Client: What surface does this 87-residue minibinder cover on its target, a VOC domain-containing protein?

Target: MMKQKANGIGGIFFRARNPQKLGEWYREHLGVGGECEGVWQQESGYTVFAPFPADTDYFGRDTQQFMLNFRVGDLDAMIAQLKAAGIEVETRAEWDSEVGRFARVVDPEGNPVELWEPAVG

Starting binder: SLNMSKEERIALLRELLDVVMSTPANDLAKLIKFFKKKLAKAEDDFEKKVLSTLVKMAEKGYEGGDDEADHGHIVIFINVAIYEQQQ

Here is the predicted structure of the unmutated complex.
């Protein structure tokens, strides 16, 4: 019998004070969750699955058990879109590297979210 | 110069990942010291390139004062590098 493997992430589920409103925010501003309620058919690409040490500060808040990191195709355009919607976006020059470019936002309920434009391979 | 095999390259990358994951996220100075020491002894072109990139990433993070984000980005880099060697 061949060793079985998971085929990918089938869902991400987290608590929200207002799930409908939070879902709308992700869909409207980041395109996350797709055009209609239901299944988000995401584009293929790298997904890094990595447990971090318990004392990591990478997730932004010590109450965060994990942090969402979304691939974006054009980070500059995404940043401009978010800023036009009145959403603060954190960028730093030192975040540009051979792995790509990054930005950070905070959703309406305080969850940190990282955006990653992978380097062109 | 000696060329590392695919298996040796993956082993190097896993060793580096273990070091990064065992180093506190706010201690990029420790990672810089480790990477530079290893780079000074490196003879293989792949090892030199990887370590040079890691030094650059860690130094930029240290100079910018946001150690935790660049620690995380280093983890992303190493994971992508492992995947690319397996292809």
């Amino acid at each position: 019998m061949m060793k079985q493997k998971a085929n990918g992430i089938g869902g991400i589920f987290f608590r929200a004070r207002n799930p409908q409103k939070l879902g709308e925010w992700y869909r409207e501003h980041l395109g996350v969750g797709g055009e209609c309620e239901g299944v988000w058919q995401q584009e293929s690409g790298y997904t890094v699955f990595a447990p971090f040490p318990a004392d990591t500060d990478y997730f932004g808040r010590d109450t965060q058990q994990f942090m969402l990191n979304f691939r974006v195709g054009d980070l500059d355009a995404m940043i401009a879109q978010l800023k036009a919607a009145g959403i603060e976006v954190e960028t730093r020059a030192e975040w540009d590297s051979e792995v790509g470019r990054f930005a950070r936002v905070v959703d309406p309920e305080g969850n940190p979210v990282e955006l990653w434009e992978p380097a062109v391979g | 110069s000696l060329n590392m095999s695919k298996e040796e390259r993956i082993a190097l990358l896993r060793e580096l990942l273990d070091v990064v994951m065992s180093t506190p996220a706010n201690d990029l100075a420790k990672l810089i010291k480790f990477f530079k020491k290893k780079l000074a002894k490196a003879e293989d072109d792949f090892e030199k390139k990887v370590l040079s990139t890691l030094v650059k990433m860690a130094e930029k993070g240290y100079e910018g004062g946001d150690d935790e984000a660049d620690h995380g980005h280093i983890v992303i880099f190493i994971n992508v590098a492992i995947y690319e060697q397996q292809q």

Consultant: It covers strand residues F102, E114 and W116, helical E94 and W95, and loops bearing aromatic and acidic side chains. Binder helix 4 supplies most contacts, helped by helix 3. The structures and binding outcomes discussed here are computed predictions, not measurements. Each variant is compared with the parent, the best design so far.

Client: Binder D70, in helix 4, sits near target E94. What does D70->I do?

Consultant: Predicted affinity rises, and this variant becomes the parent. Isoleucine rests against target E94 and W95, probably replacing repulsion between acids with nonpolar contact.

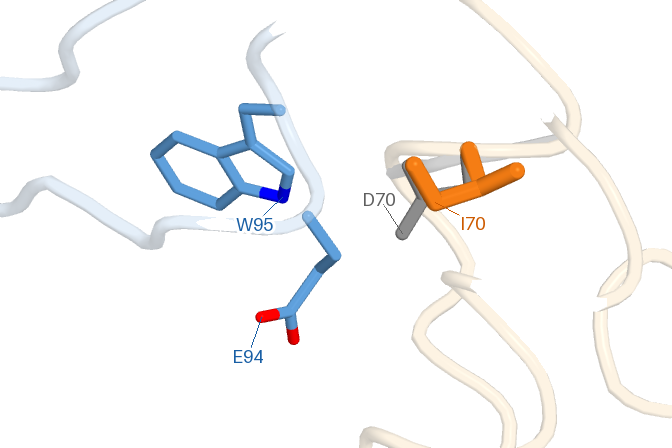
D70->I beside target E94 and W95, with the old side chain gray, the new one orange and target residues blue. These views use one predicted model apiece and draw its polar contacts as dashes; the text counts only contacts that most of the models share.

Client: And M57->Q with I76->R? In helix 3, M57 touches target S97; in helix 4, I76 meets target V99, F102 and W116.

Consultant: Predicted affinity falls sharply, so the parent stays. The binder cannot be placed reliably. Burying a charge in a hydrophobic patch is a plausible cause, though neither swap is isolated.

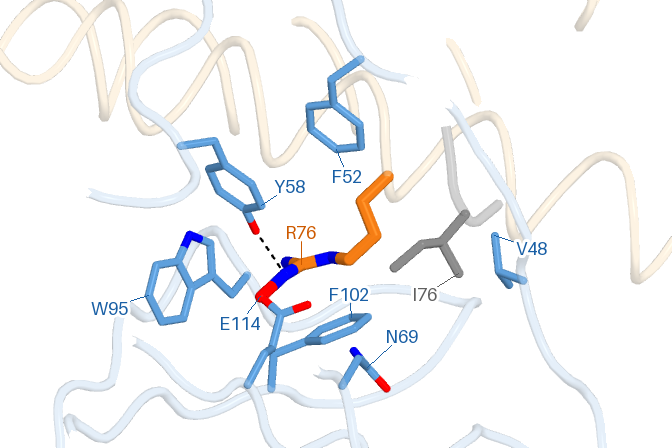
I76->R among target V48, F52, F102 and E114.

Client: What about M21->L, T53->I and A69->Y? M21 in helix 1 touches target F52, T53 in helix 3 hydrogen-bonds to target E98, and A69 in helix 4 contacts target W95.

Consultant: The set is predicted to be neutral and is not kept. L21 only grazes target P51 and P53, I53 lies against target E98, and Y69 reaches target W95 and R104. Binder K56 gains a salt bridge to target E98 while I70 loses target E94, so gains and losses may cancel.

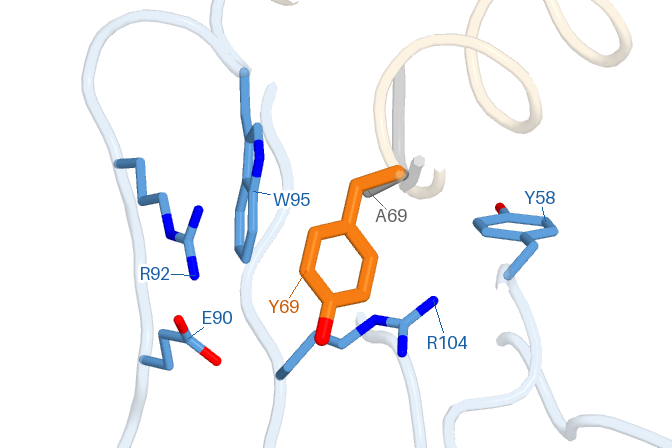
A69->Y near target W95 and R104.

Client: Suppose T53->I, beside target E98, comes with V80->L, where the helix 4 valine touches target Y46 and W116?

Consultant: Predicted affinity is about level, leaving the parent in place. L80 adds target V48, but the hydrogen bonds from binder positions 53 and 84 disappear. Position 80 seems to tolerate a larger aliphatic group.

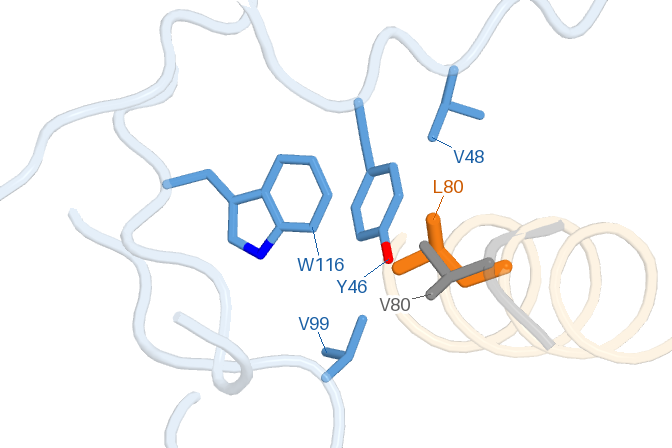
V80->L with target Y46, V48 and W116.

Client: How do K60->R, H71->Y and I76->L fare? K60 in helix 3 meets target E94 and the D96 backbone, H71 in helix 4 brushes target F52, and I76 occupies the hydrophobic patch.

Consultant: They are computed to be unfavorable and are dropped. R60 and L76 keep the same partners, and Y71 settles against target F52 and Y58. These contacts do not explain the decline.

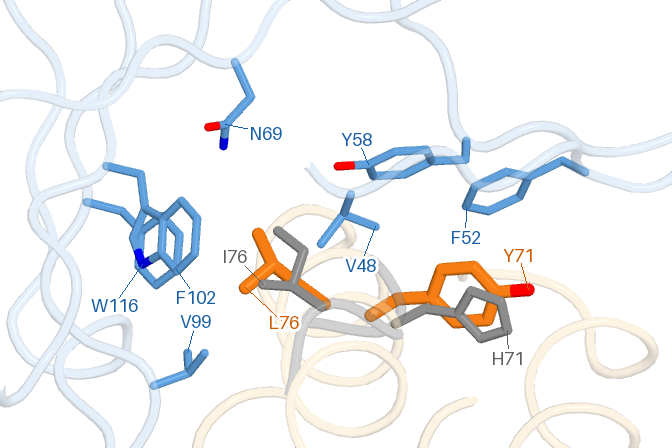
I76->L and H71->Y amid target F52, Y58, V99, F102 and W116.

Client: In helix 4, H73 contacts target W95 and F102 and hydrogen-bonds to target E114, while Y83 leans on target Y46. What follows from H73->W with Y83->M?

Consultant: The pair is predicted to diminish binding greatly and is discarded. No dependable bound arrangement emerges. Tryptophan may be too large for the histidine's site, but the methionine could contribute.

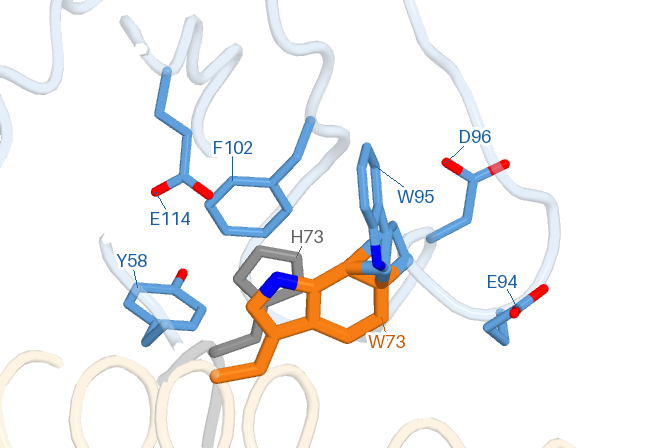
H73->W beside target W95, F102 and E114.

Client: What if T53->I, at target E98, accompanies G64->A? That helix 3 glycine scarcely reaches target R92 and E94.

Consultant: Predicted affinity is higher, and both swaps enter the parent. A64 contacts target E94, I53 stays against target E98, and binder K56 forms a salt bridge with that glutamate, though M21 loses target F52. Alanine may add contact and steady the helix. Earlier T53->I combinations are neutral, which points toward A64 without isolating it.

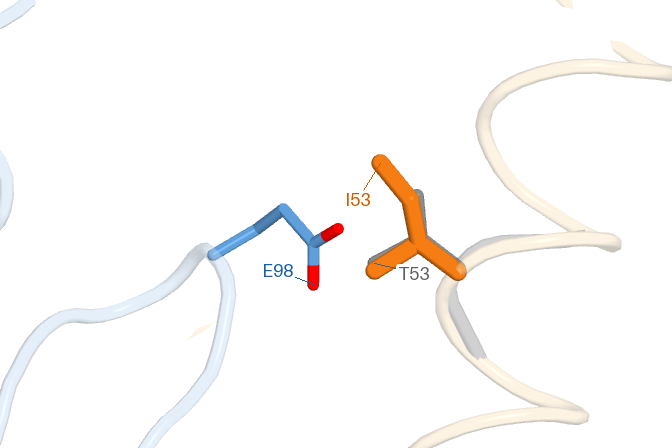
T53->I next to target E98.

Client: With A64 on target E94 and I76 on target V99, F102 and W116, what about A64->Y plus I76->W?

Consultant: That is predicted to be strongly deleterious, so neither stays. Y64 adds target A93. W76 leaves target V99, reaches target V48 and N69, and hydrogen-bonds to target Y58. Binder K60 switches backbone partners and E84 loses its hydrogen bond, suggesting that the bulk displaces the helices despite the new contacts.

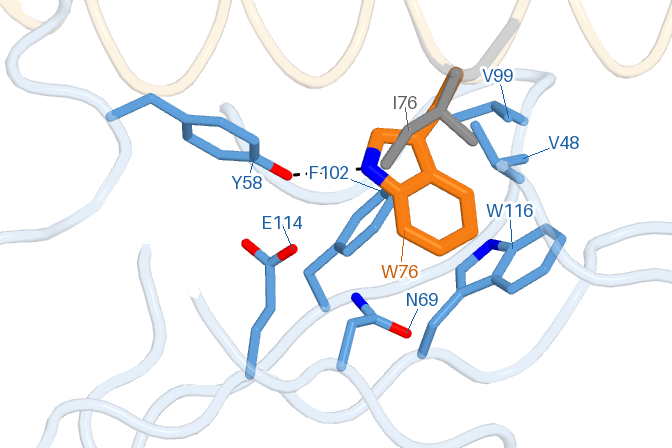
I76->W among target V48, Y58, N69, F102 and W116.

Client: Consider L2->K, E68->P and A69->Q. Loop residue L2 has no lasting target contact, E68 in helix 4 lies against target D57, and A69 touches target W95.

Consultant: Predicted affinity hardly moves, and the parent stands. K2 remains unengaged, P68 meets target D57 without the like charge, and Q69 adds target Y58. The contacts leave it unclear why no gain follows.

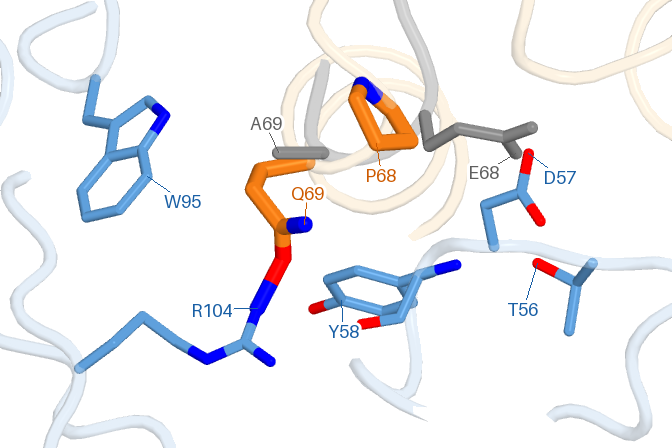
A69->Q and E68->P near target D57, Y58 and W95.

Client: Binder loop residue D66 forms a salt bridge with target R92, hydrogen-bonds to target W95 and abuts target E94. N79 in helix 4 touches target V48. What of D66->T with N79->F?

Consultant: Together they are predicted to be neutral and are not adopted. T66 touches target R92 and hydrogen-bonds to target E94, while F79 covers target V48 and A50. Less repulsion and extra contact may offset the lost salt bridge.

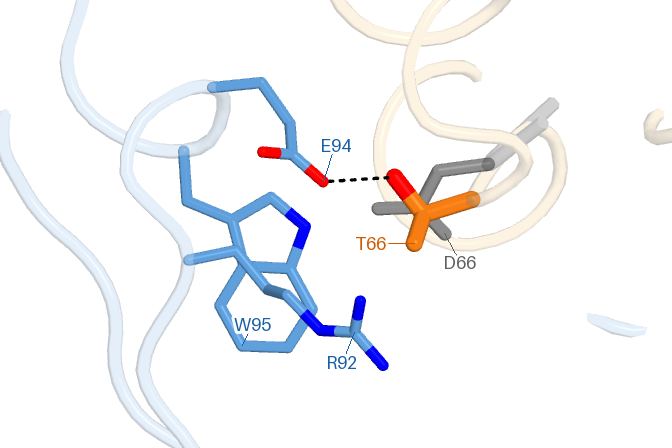
D66->T with target R92, E94 and W95.

Client: And G72->V with E84->W, both in helix 4? G72 skims target F52 and Y58, and E84 hydrogen-bonds to target Y46.

Consultant: Predicted affinity is essentially unchanged, so the parent remains. V72 engages both rings and W84 lies on target Y46, but binder H73 loses target Y58. The new contacts may merely replace old ones.

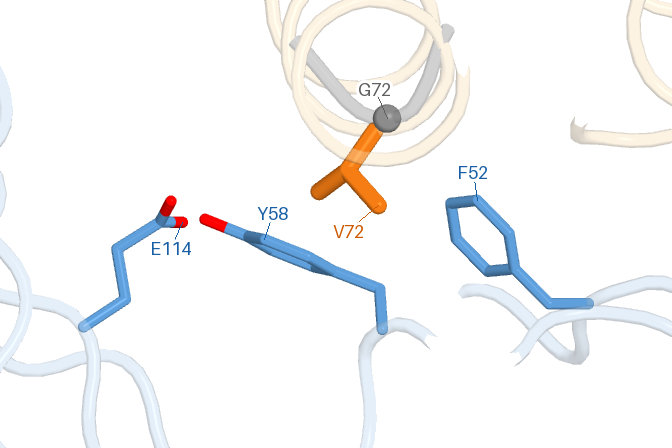
G72->V beside target F52, Y58 and E114.

Client: How about I53->N, M57->Q and H73->T? I53 touches target E98, M57 target S97, and H73 target Y58, W95, F102 and E114.

Consultant: Predicted affinity is far lower, and the variant is set aside. Its placement is too uncertain to describe contacts. Losing the histidine is a likely factor, although M57->Q also appears in an earlier steep decline.

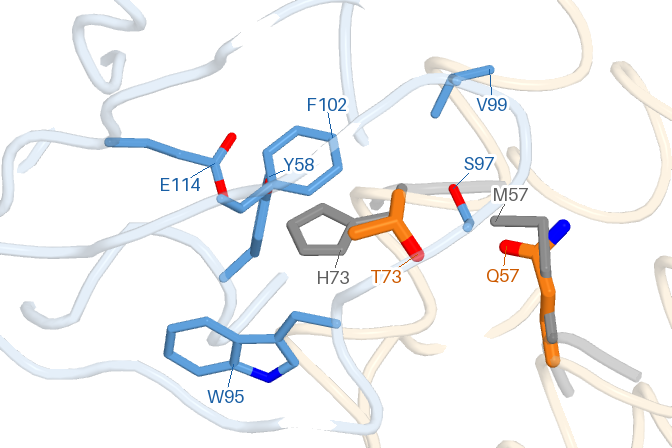
H73->T and M57->Q near target W95, S97, F102 and E114.

Client: What does G72->Y do alone, given glycine's faint contact with target F52 and Y58?

Consultant: It is predicted to diminish binding and is not retained. Tyrosine reaches target F52, Y58, F59 and E114. Binder H73 loses target Y58, but that also happens in the neutral valine variant, so crowding by the larger ring near target E114 seems likelier as the cause.

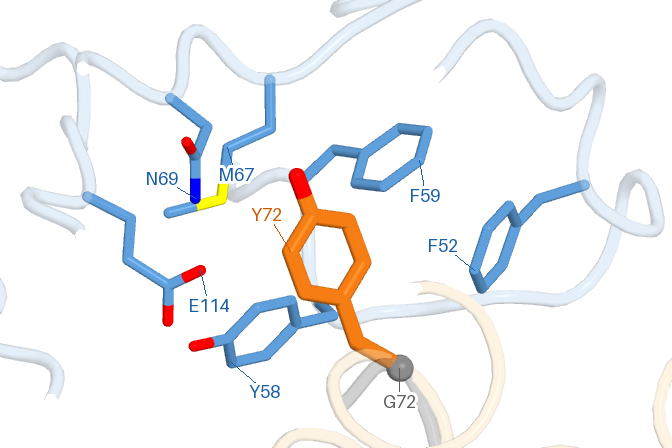
G72->Y among target F52, Y58, F59 and E114.

Client: And H73->N alone, replacing the histidine between the target's aromatic rings and E114?

Consultant: Predicted affinity falls steeply, so histidine stays. Asparagine keeps only target F102. It is apparently too short to reach target E114 and lacks a ring to lay against target Y58 and W95. Being polar is evidently not enough here.

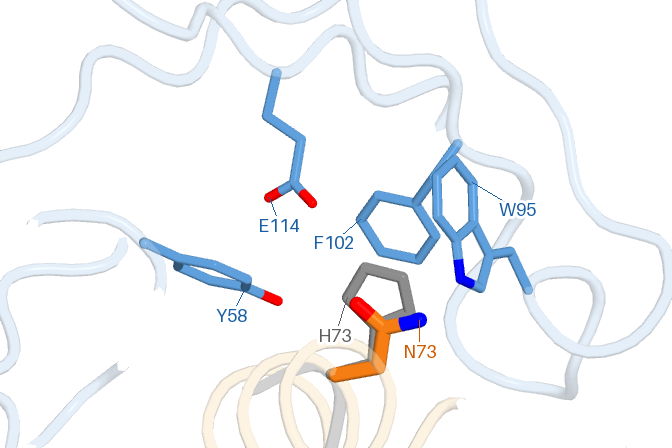
H73->N with target Y58, W95, F102 and E114.

Client: What about N26->E, E68->P and H71->V? Loop residue N26 has no regular target partner, E68 adjoins target D57, and H71 grazes target F52.

Consultant: The combination is predicted to be beneficial and becomes the parent. E26 and P68 touch target D57, while V71 makes no sustained contact. Binder M21 regains target F52, and D67 replaces D66 in hydrogen-bonding to target W95. Proline may suit the start of helix 4, but it also appears in a neutral variant, and E26 brings its own like charge. No single swap earns the credit.

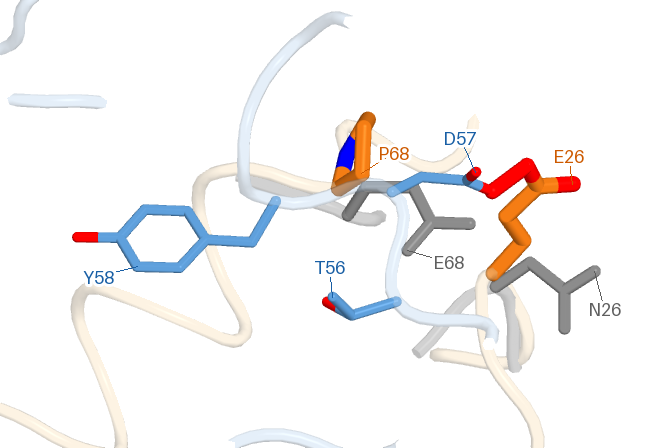
E68->P and N26->E beside target T56, D57 and Y58.

Client: Binder I70 now rests on target E94. What happens with I70->Y?

Consultant: It is computed to be highly unfavorable, so isoleucine remains. Tyrosine contacts target E94 and W95 and hydrogen-bonds to the E94 backbone, but binder A64 loses that glutamate. The ring may pry neighboring contacts apart.

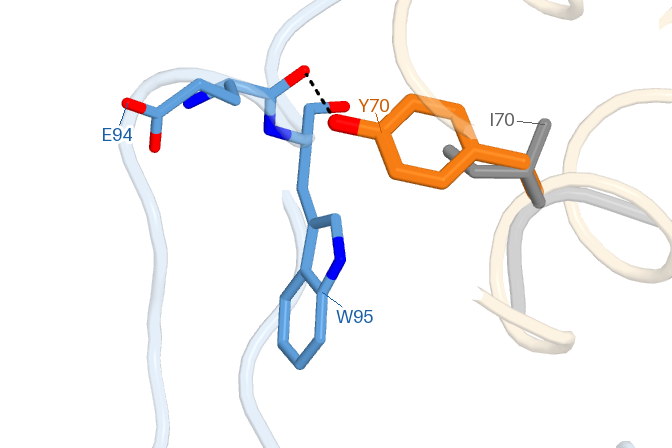
I70->Y next to target E94 and W95.

Client: Which design is best overall?

Consultant: The one carrying N26->E, T53->I, G64->A, E68->P, D70->I and H71->V. Its predicted affinity is far higher than the starting binder's, and its interface is modelled with confidence.

Final binder: SLNMSKEERIALLRELLDVVMSTPAEDLAKLIKFFKKKLAKAEDDFEKKVLSILVKMAEKGYEAGDDPAIVGHIVIFINVAIYEQQQ

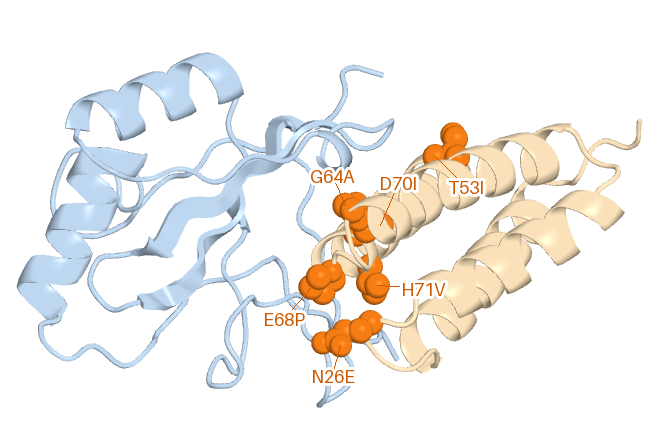
The whole final complex, with the target pale blue, the binder pale orange and side chains that differ from the start as orange spheres.

Client: What does this target want from a binder?

Consultant: The predictions favor a helix 4 with histidine at 73, joining target W95, F102 and E114, and isoleucine at 76 against target V99, F102 and W116, although 76 is never varied alone. Position 70 favors a moderately sized nonpolar side chain beside target E94. Binder V75, F77, V80 and Y83 extend the hydrophobic face. In helix 3, the favored design sets I53 and K56 at target E98, M57 at target S97, and K60 and a small A64 at target E94.

Positions 66, 69, 79, 80 and 84 appear tolerant in the combinations tried. The predictions argue against aspartate or tyrosine at 70, tyrosine at 72, replacing H73, and probably charge or bulk at 76. They favor side chains that fit the available space over those that simply touch more of the target.